Side-chain swaps in a minibinder for cob(I)yrinic acid a,c-diamide adenosyltransferase

An arginine on a target loop stood out at this site, offering a positive charge, a long flank and backbone hydrogen-bonding groups all in one place. The target was cob(I)yrinic acid a,c-diamide adenosyltransferase from Eubacteriales, possibly just one domain of it, and the binder was a 63-residue helical miniprotein. All structures and outcomes here were computed, not measured.

Target sequence: MAHLKKGCLQIYCGDGKGKTTASVGLAVRAAGTGMKVYFCQVMKDGRSGEVEMLKKLGVNYHCCGERLGFFWNMTEEQKAAAARLYNQLFDEAVKTAAEEDYDLLVIDEFISAYNHGFIDQKKALHFFLNRPEHLEVVLTGREPGEELLELADYVTEMRKVKHPFDQGIPARKGIEL

Starting binder: MDAFIKLYTLLDYHGIDDSEIYMAEMFYEQTGSLTEALEIAYENGFGNKKEYDAIKKKLAKLQ

Predicted complex (target, then binder):
């Protein structure tokens, strides 16, 4: 299958539900058309229901896999080690997507990690500006900064209008969890 | 109701990203307290003061 002539940078943002779900849906569509898909989830443990289905579809899925349960009492050395792990996850994703001719790279929950400095901001911006021409990239997160918004070709805001919390309905496995 | 489900539901209602909810969940696992978990999350730069105060008020009503 031929590559895209132009890969876009997409951002799914906002305070509403649907950002991760939309990125999963695109990954499924892309894989279904024969595209090579790399799906990276930052700061997640890989236990959500979509993970096994993505793998069965041939999506190359990665996450940190390790929860930083001692974050609030970390030394400066431990905080730097955590940042190195998240940067390594990012570096491996972008390197593999570029070198192995991927069509779609999804970095779910990228915005939070970027905003908090867990991922090197200048390095990430350099990659997005200089990525392979055919590579589609999707970033998700609540509050992207202006520099990311200016780089993006799509920005889609998920805005909360109603939420089942107001009716006393808790998060449900398979839906929110 | 499971404390993690309460925490997730409340933070999701306020539009907090899953990655930040999971961080707050890890703080809860360490402390055993939803209120302490939110305080630690805020002290480590998750969310803003206005959101934190609103979430804390709702949490008190659920307990």
């Amino acid at each position: 299958m031929a590559h895209l002539k132009k890969g876009c940078l997409q951002i799914y943002c906002g305070d509403g539900k649907g950002k991760t779900t939309a990125s999963v849906g695109l990954a499924v569509r892309a894989a279904g058309t024969g595209m090579k898909v790399y799906f990276c989830q930052v700061m997640k443990d890989g236990r959500s229901g979509e993970v096994e289905m993505l793998k069965k579809l041939g999506v190359n899925y990665h996450c940190c896999g390790e929860r930083l349960g001692f974050f609030w009492n970390m030394t400066e050395e431990q905080k730097a080690a955590a940042a190195r792990l998240y940067n390594q996850l990012f570096d491996e994703a972008v390197k593999t997507a570029a070198e192995e001719d991927y069509d779609l790279l999804v970095i779910d929950e990228f915005i939070s990690a970027y905003n908090h400095g867990f991922i090197d901001q200048k390095k990430a911006l350099h990659f997005f500006l200089n990525r392979p021409e055919h590579l589609e990239v999707v970033l998700t997160g609540r509050e992207p900064g202006e520099e990311l918004l200016e780089l993006a070709d799509y920005v889609t805001e998920m805005r909360k209008v109603k939420h089942p919390f107001d009716q006393g309905i808790p998060a449900r496995k398979g839906i929110e969890l | 109701m499971d404390a993690f489900i309460k925490l997730y539901t409340l933070l999701d209602y306020h539009g907090i990203d899953d990655s930040e909810i999971y961080m707050a969940e890890m703080f809860y696992e360490q402390t055993g307290s939803l209120t302490e978990a939110l305080e630690i999350a805020y002290e480590n730069g998750f969310g803003n003061k206005k959101e934190y105060d609103a979430i804390k008020k709702k949490l008190a009503k659920l307990q």

Each variant was built on the current lead, initially the starting binder, and compared with it. Swaps always refer to the binder.

The predicted affinity with Glu51→Tyr and Leu62→Phe trailed that of the current lead. Glu51 had formed a salt bridge with that arginine, the target's Arg142, while Leu62 only grazed its Phe165. Tyrosine cannot supply the charge, a possible cause, though the variant could not be placed reliably on the target.

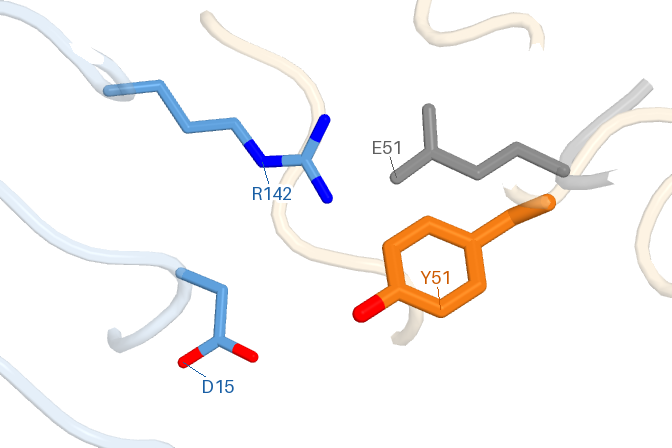
Glu51→Tyr near the target's Asp15 and Arg142, with the old side chain gray, the new one orange and target residues blue. Only one of the repeated predictions is pictured each time, with dashes for its possible hydrogen bonds; the text goes by what most predictions agree on, which may be fewer bonds.

Binding was modelled for Tyr8→Glu, Ser19→Asp, Met26→Ala and Glu51→Asp, which together hurt it. No dependable complex emerged. Tyr8 had rested against the target's Ala171, Glu176 and Leu177, and Ser19 had hydrogen-bonded to its Glu109, so both new acids risked repulsion.

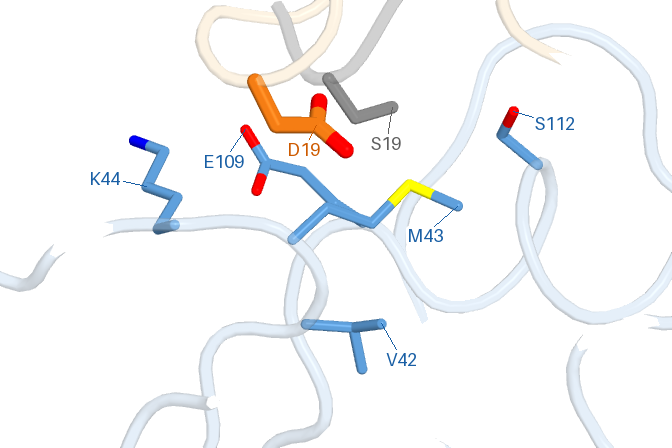
Ser19→Asp near the target's Met43, Glu109 and Ser112.

Introducing Ile16→Asp and Asp17→Tyr brought a predicted decline in binding. Asp17 had paired with the target's Lys19 and hydrogen-bonded to the Arg142 backbone. An acid one position over apparently did not compensate, although the new arrangement was unresolved.

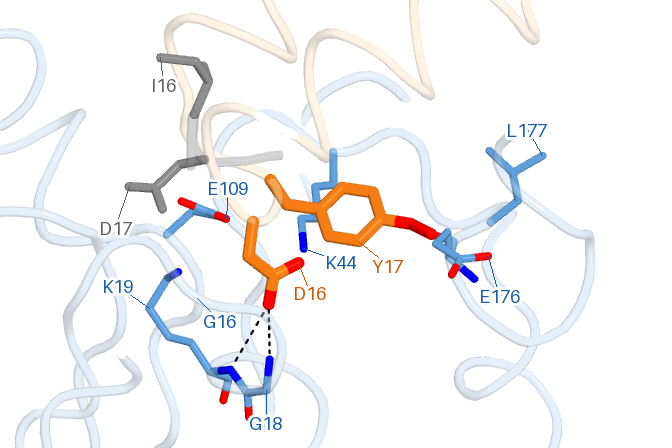
Ile16→Asp and Asp17→Tyr near the target's Lys19, Lys44 and Glu109.

The affinity computed for Asp12→Leu with Gln30→Asn fell below the current lead's. Asp12 had made a salt bridge to the target's Lys17 and a hydrogen bond to its His163, neither possible for leucine's side chain. Gln30 had been peripheral. With the binding mode uncertain, the cause was too.

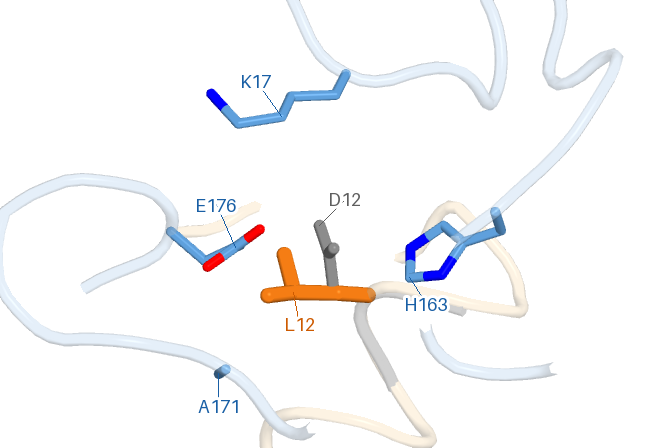
Asp12→Leu near the target's Lys17 and His163.

Tyr8→Lys, Gln30→Leu, Phe46→Ser and Leu62→Thr were evaluated together and hurt predicted binding. Rings that had lain against the target's Leu177 and His116 were removed from positions 8 and 46, respectively. Lost packing was a plausible reason, but there was no trustworthy structure to check.

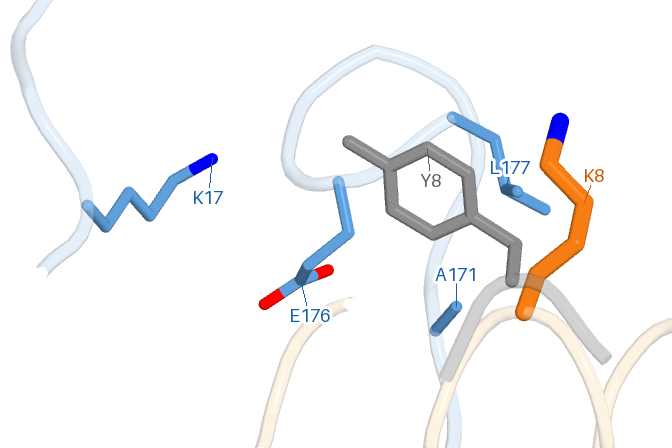
Tyr8→Lys near the target's Lys17, Ala171, Glu176 and Leu177.

Combining Tyr8→Asn, Leu10→Thr, Asp18→His and Leu62→Ile gave a drop in modelled binding. The docking was again unclear. The swaps shrank Tyr8, shortened Leu10 beside the target's Phe165, and removed the acid that had paired with its Lys44.

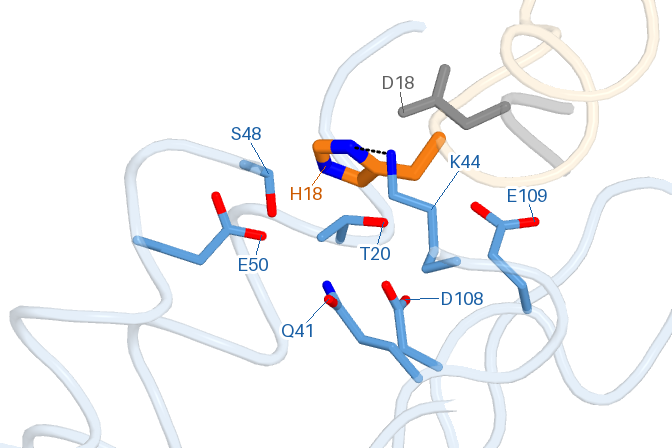
Asp18→His near the target's Lys44, Asp108 and Glu109.

The expected affinity with Tyr8→Lys and Ser19→Tyr lagged behind the current lead's. Ser19 had nestled against the target's Met43 and Glu109, where a large ring may not fit. Tyr8's contacts were also at stake, and no reliable model separated the effects.

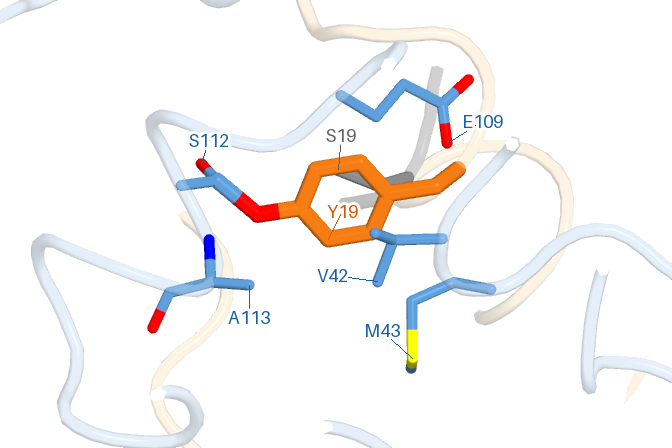
Ser19→Tyr near the target's Met43, Glu109 and Ser112.

Binding was computed for Phe27→Met and Glu51→Asp, which neither helped nor hurt appreciably. Methionine took over the contact with the target's Trp72, and aspartate kept the Arg142 salt bridge. Preserving each side chain's character seemed sufficient, but the current lead stayed.

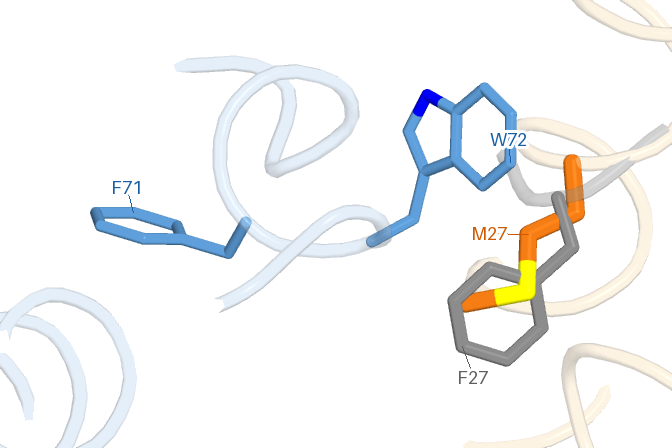
Phe27→Met near the target's Phe71 and Trp72.

With Leu10→Phe, Gly15→Glu, Asp18→Lys and Gln30→Ile came a steep predicted decline. Gly15's backbone had hydrogen-bonded to the target's Arg142, and a side chain could have strained that loop. Position 18 also reversed its charge beside the target's Lys44. Neither explanation could be checked against a credible complex.

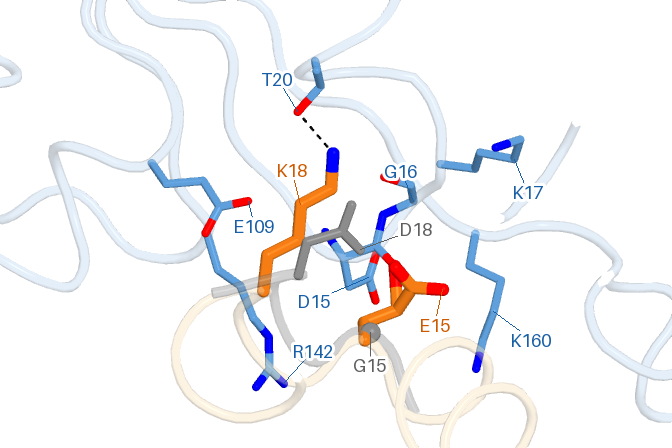
Asp18→Lys and Gly15→Glu near the target's Lys17, Glu109 and Arg142.

The predicted affinity with Met26→Gln, Gln30→Glu, Ile40→Leu and Gly47→Ile far exceeded the current lead's. Gln26 still touched the target's Arg67 and added a hydrogen bond to the Leu68 backbone, something methionine's side chain could not donate. Glu30 settled against the target's Phe70, Leu40 gave up contact with its Trp72, and Ile47 brushed Arg142.

Elsewhere, the binder's Glu20 gained a salt bridge to Arg142, Ser19 bonded to the target's Ser112, and Tyr22 met its Met43, while Gly15 lost its hydrogen bond. No single swap could claim the gain, and all four were carried forward in the new current lead.

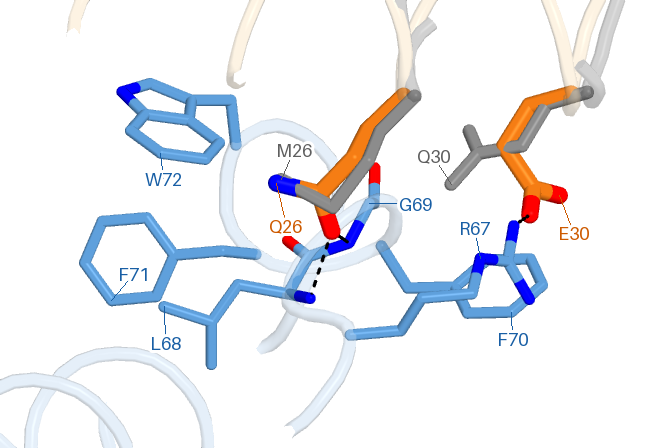
Met26→Gln and Gln30→Glu near the target's Arg67, Leu68, Phe70 and Trp72.

Gly15→Asp, Asp18→Glu, Glu29→Asp and Phe46→His were modelled together and hurt binding badly. No convincing placement was found. The acids at 18 and 29 had paired with the target's Lys44 and Arg67, so their length may have mattered, as may replacing the flexible glycine or Phe46's nonpolar contact with the target's His116 and Phe118.

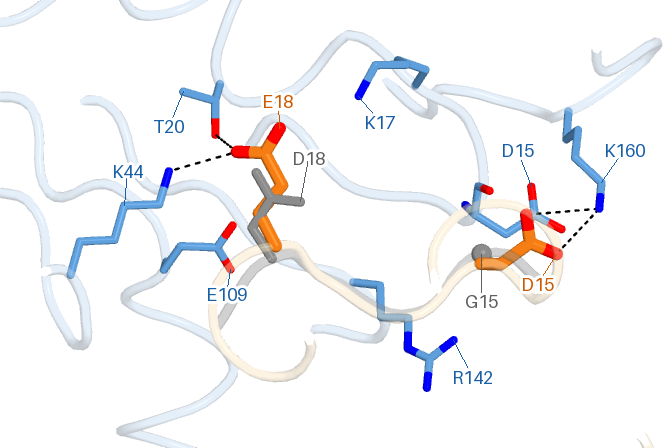
Asp18→Glu and Gly15→Asp near the target's Lys17, Lys44, Glu109 and Arg142.

Introducing Ile47→Leu and Glu51→Thr lowered predicted binding. Neither new residue held a lasting contact, and the target's Arg142 lost its salt bridges to both Glu51 and Glu20. Since aspartate had been tolerated at 51, the missing charge was the likelier culprit.

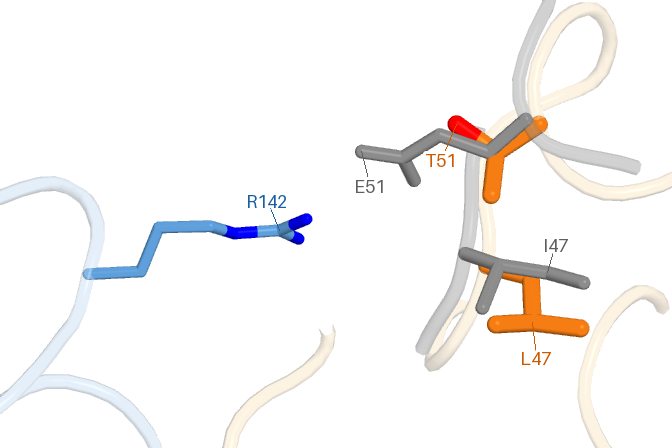
Glu51→Thr and Ile47→Leu near the target's Arg142.

The computed affinity with Tyr13→Trp, Tyr22→Arg, Glu30→Gln and Phe46→Gly fell far short of the current lead's. Tryptophan preserved Tyr13's contacts with the target's Lys160, His163, Phe165 and Asp166, and Gln30 shifted from the target's Phe70 to Trp72. Position 22 left the target's Met43, however, and position 46 lost its hold on His116 and Phe118, suggesting that those missing rings mattered.

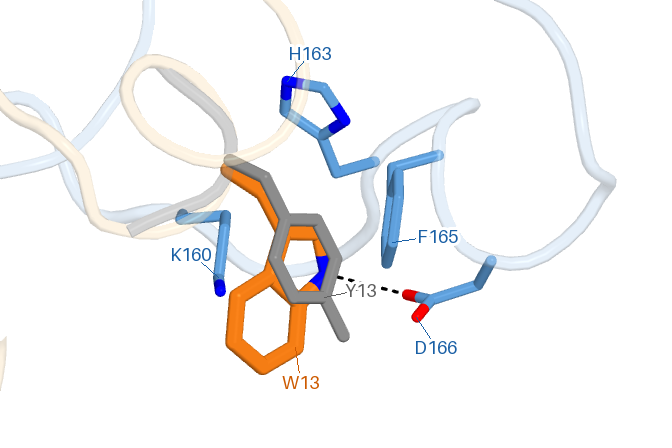
Tyr13→Trp near the target's Lys160, His163, Phe165 and Asp166.

Binding was predicted for Tyr8→Arg, Asp12→Asn, Phe27→Met and Leu40→Pro, which hurt it severely. Arg8 retained most of tyrosine's contacts and Asn12 still bonded to the target's His163, but both let go of its Lys17. Met27 and Pro40 reached the target's Trp72. Proline may have distorted the third helix, a cost those contacts would not reveal.

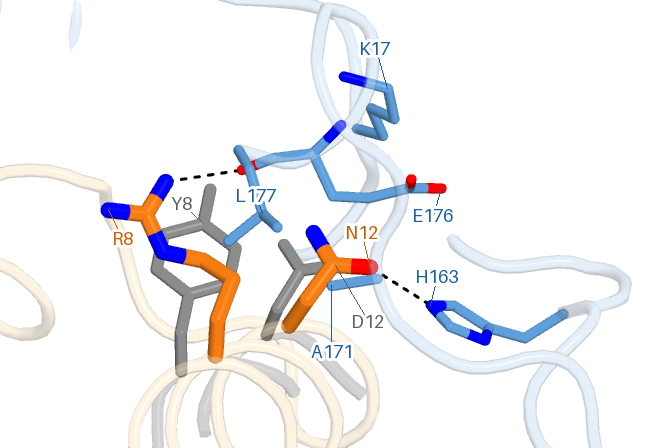
Tyr8→Arg and Asp12→Asn near the target's Lys17, His163 and Glu176.

Swapping in Tyr13→Ala and Ile16→Lys produced a large fall in expected binding. Alanine kept the backbone bond to the target's Lys160 but lost its Asp166 entirely. Lys16 put positive charge beside the target's Arg142, which lost its bridge to Glu20. Either change could have been costly.

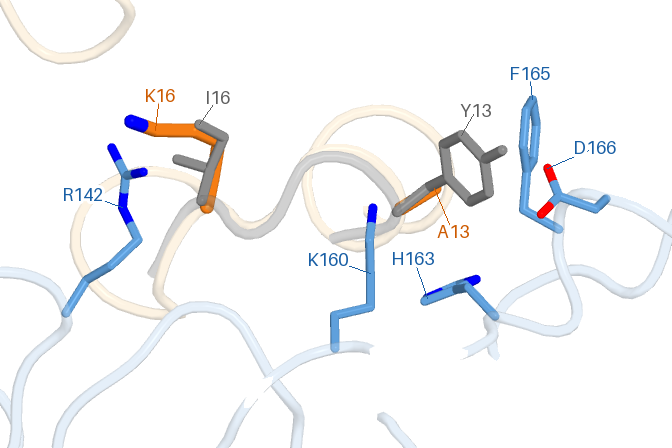
Tyr13→Ala and Ile16→Lys near the target's Arg142, Phe165 and Asp166.

The modelled affinity with Tyr8→Glu, Leu10→Tyr, Asp12→Glu and Tyr13→Arg trailed the current lead's by a wide margin. This rewrote much of the first helix's face against the target's His163, Phe165 and Glu176. Replacing both original tyrosines with charges probably disrupted packing, though the resulting position was uncertain.

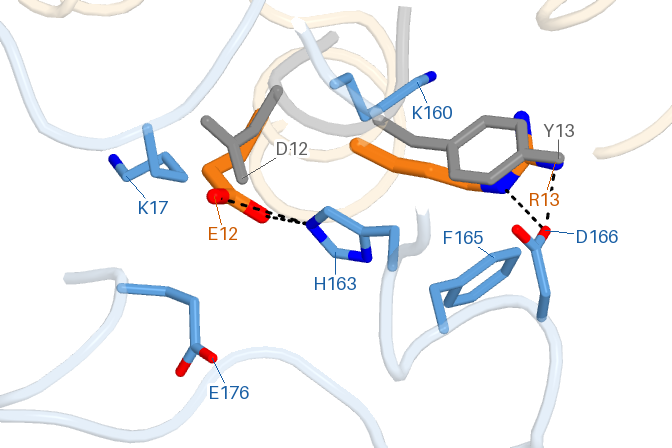
Tyr13→Arg and Asp12→Glu near the target's Lys17, His163, Phe165 and Asp166.

Binding was evaluated for Asp12→Gln and Ser19→Ala, which helped it in the prediction. Gln12 surrendered the salt bridge to the target's Lys17 but kept the His163 hydrogen bond and now lay against that ring. Ala19 lost serine's side-chain bonds while retaining contact with the target's Met43 and a backbone bond to Glu109. Glu20 traded the target's Arg142 for a hydrogen bond to His116.

The contacts alone did not explain the gain, though both new residues generally suit helices better than the old ones. The pair was kept in the current lead.

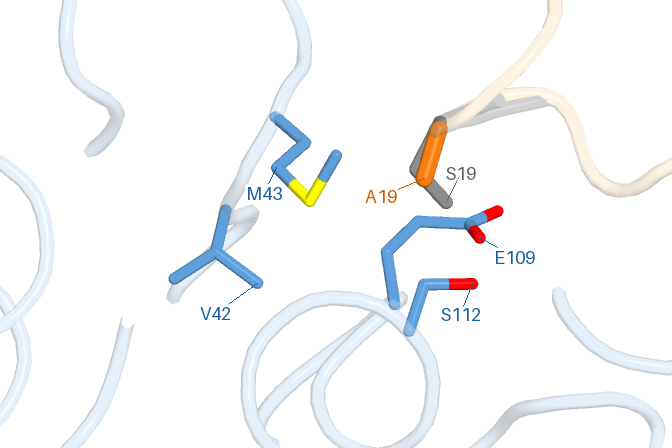
Ser19→Ala near the target's Met43, Glu109 and Ser112.

Adding Tyr8→Arg, Ala19→Ser, Leu40→Lys and Lys58→Asp led to a sharp predicted decline. Arg8 held only the target's Leu177, Asp58 largely withdrew from its Phe165, and Lys40 found no stable partner. Gln12 also left the target's His163. Ser19 regained a hydrogen bond to the target's Glu109, which evidently could not offset the rest.

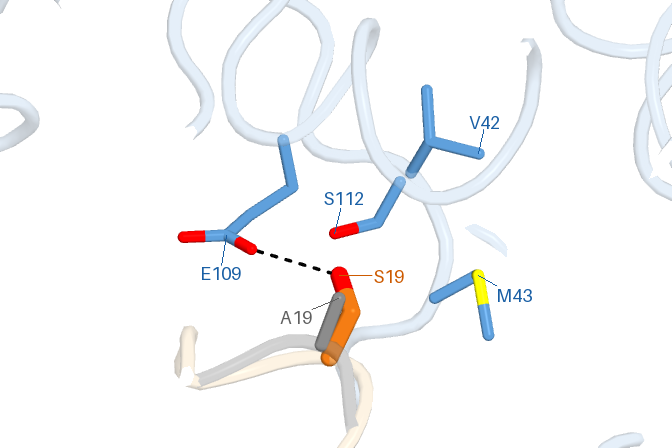
Ala19→Ser near the target's Met43, Glu109 and Ser112.

The best design overall carried Asp12→Gln, Ser19→Ala, Met26→Gln, Gln30→Glu, Ile40→Leu and Gly47→Ile. It had a confidently modelled interface and was predicted to bind far better than the start.

Final binder: MDAFIKLYTLLQYHGIDDAEIYMAEQFYEETGSLTEALELAYENGFINKKEYDAIKKKLAKLQ

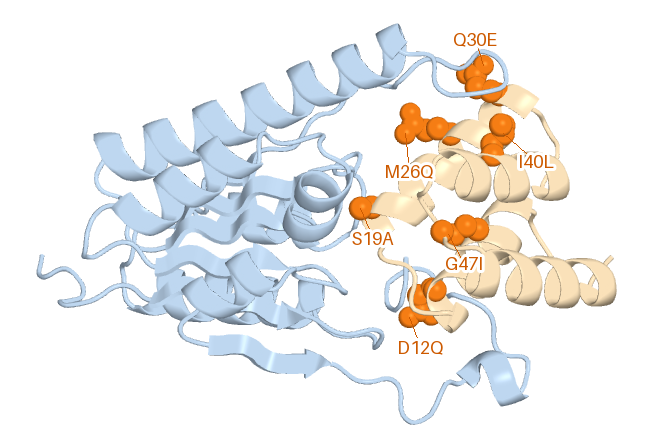
The final complex, with the target pale blue, the binder pale orange and side chains that differ from the start as orange spheres.

Because swaps always came in groups, the preferences at individual positions remain inferences. The predictions favored aromatic binder residues at 8, against the target's Ala171, Glu176 and Leu177; at 13, against its His163, Phe165 and Asp166; at 22, against its Met43; and at 46, against its His116 and Phe118. They also favored acids at 17, 18, 29 and 51, facing the target's Lys19, Lys44, Arg67 and Arg142, respectively.

Around these, the preferred design had glutamines at 12 and 26 for hydrogen bonds to the target's His163 and Leu68 backbone, glutamate at 30 against its Phe70, and a small alanine at 19. The predictions argued against stripping those aromatic rings, neutralizing the paired acids, putting bulk or charge at 19, replacing Gly15 with an acid, placing proline in the third helix, or bringing positive charge near the target's Arg142.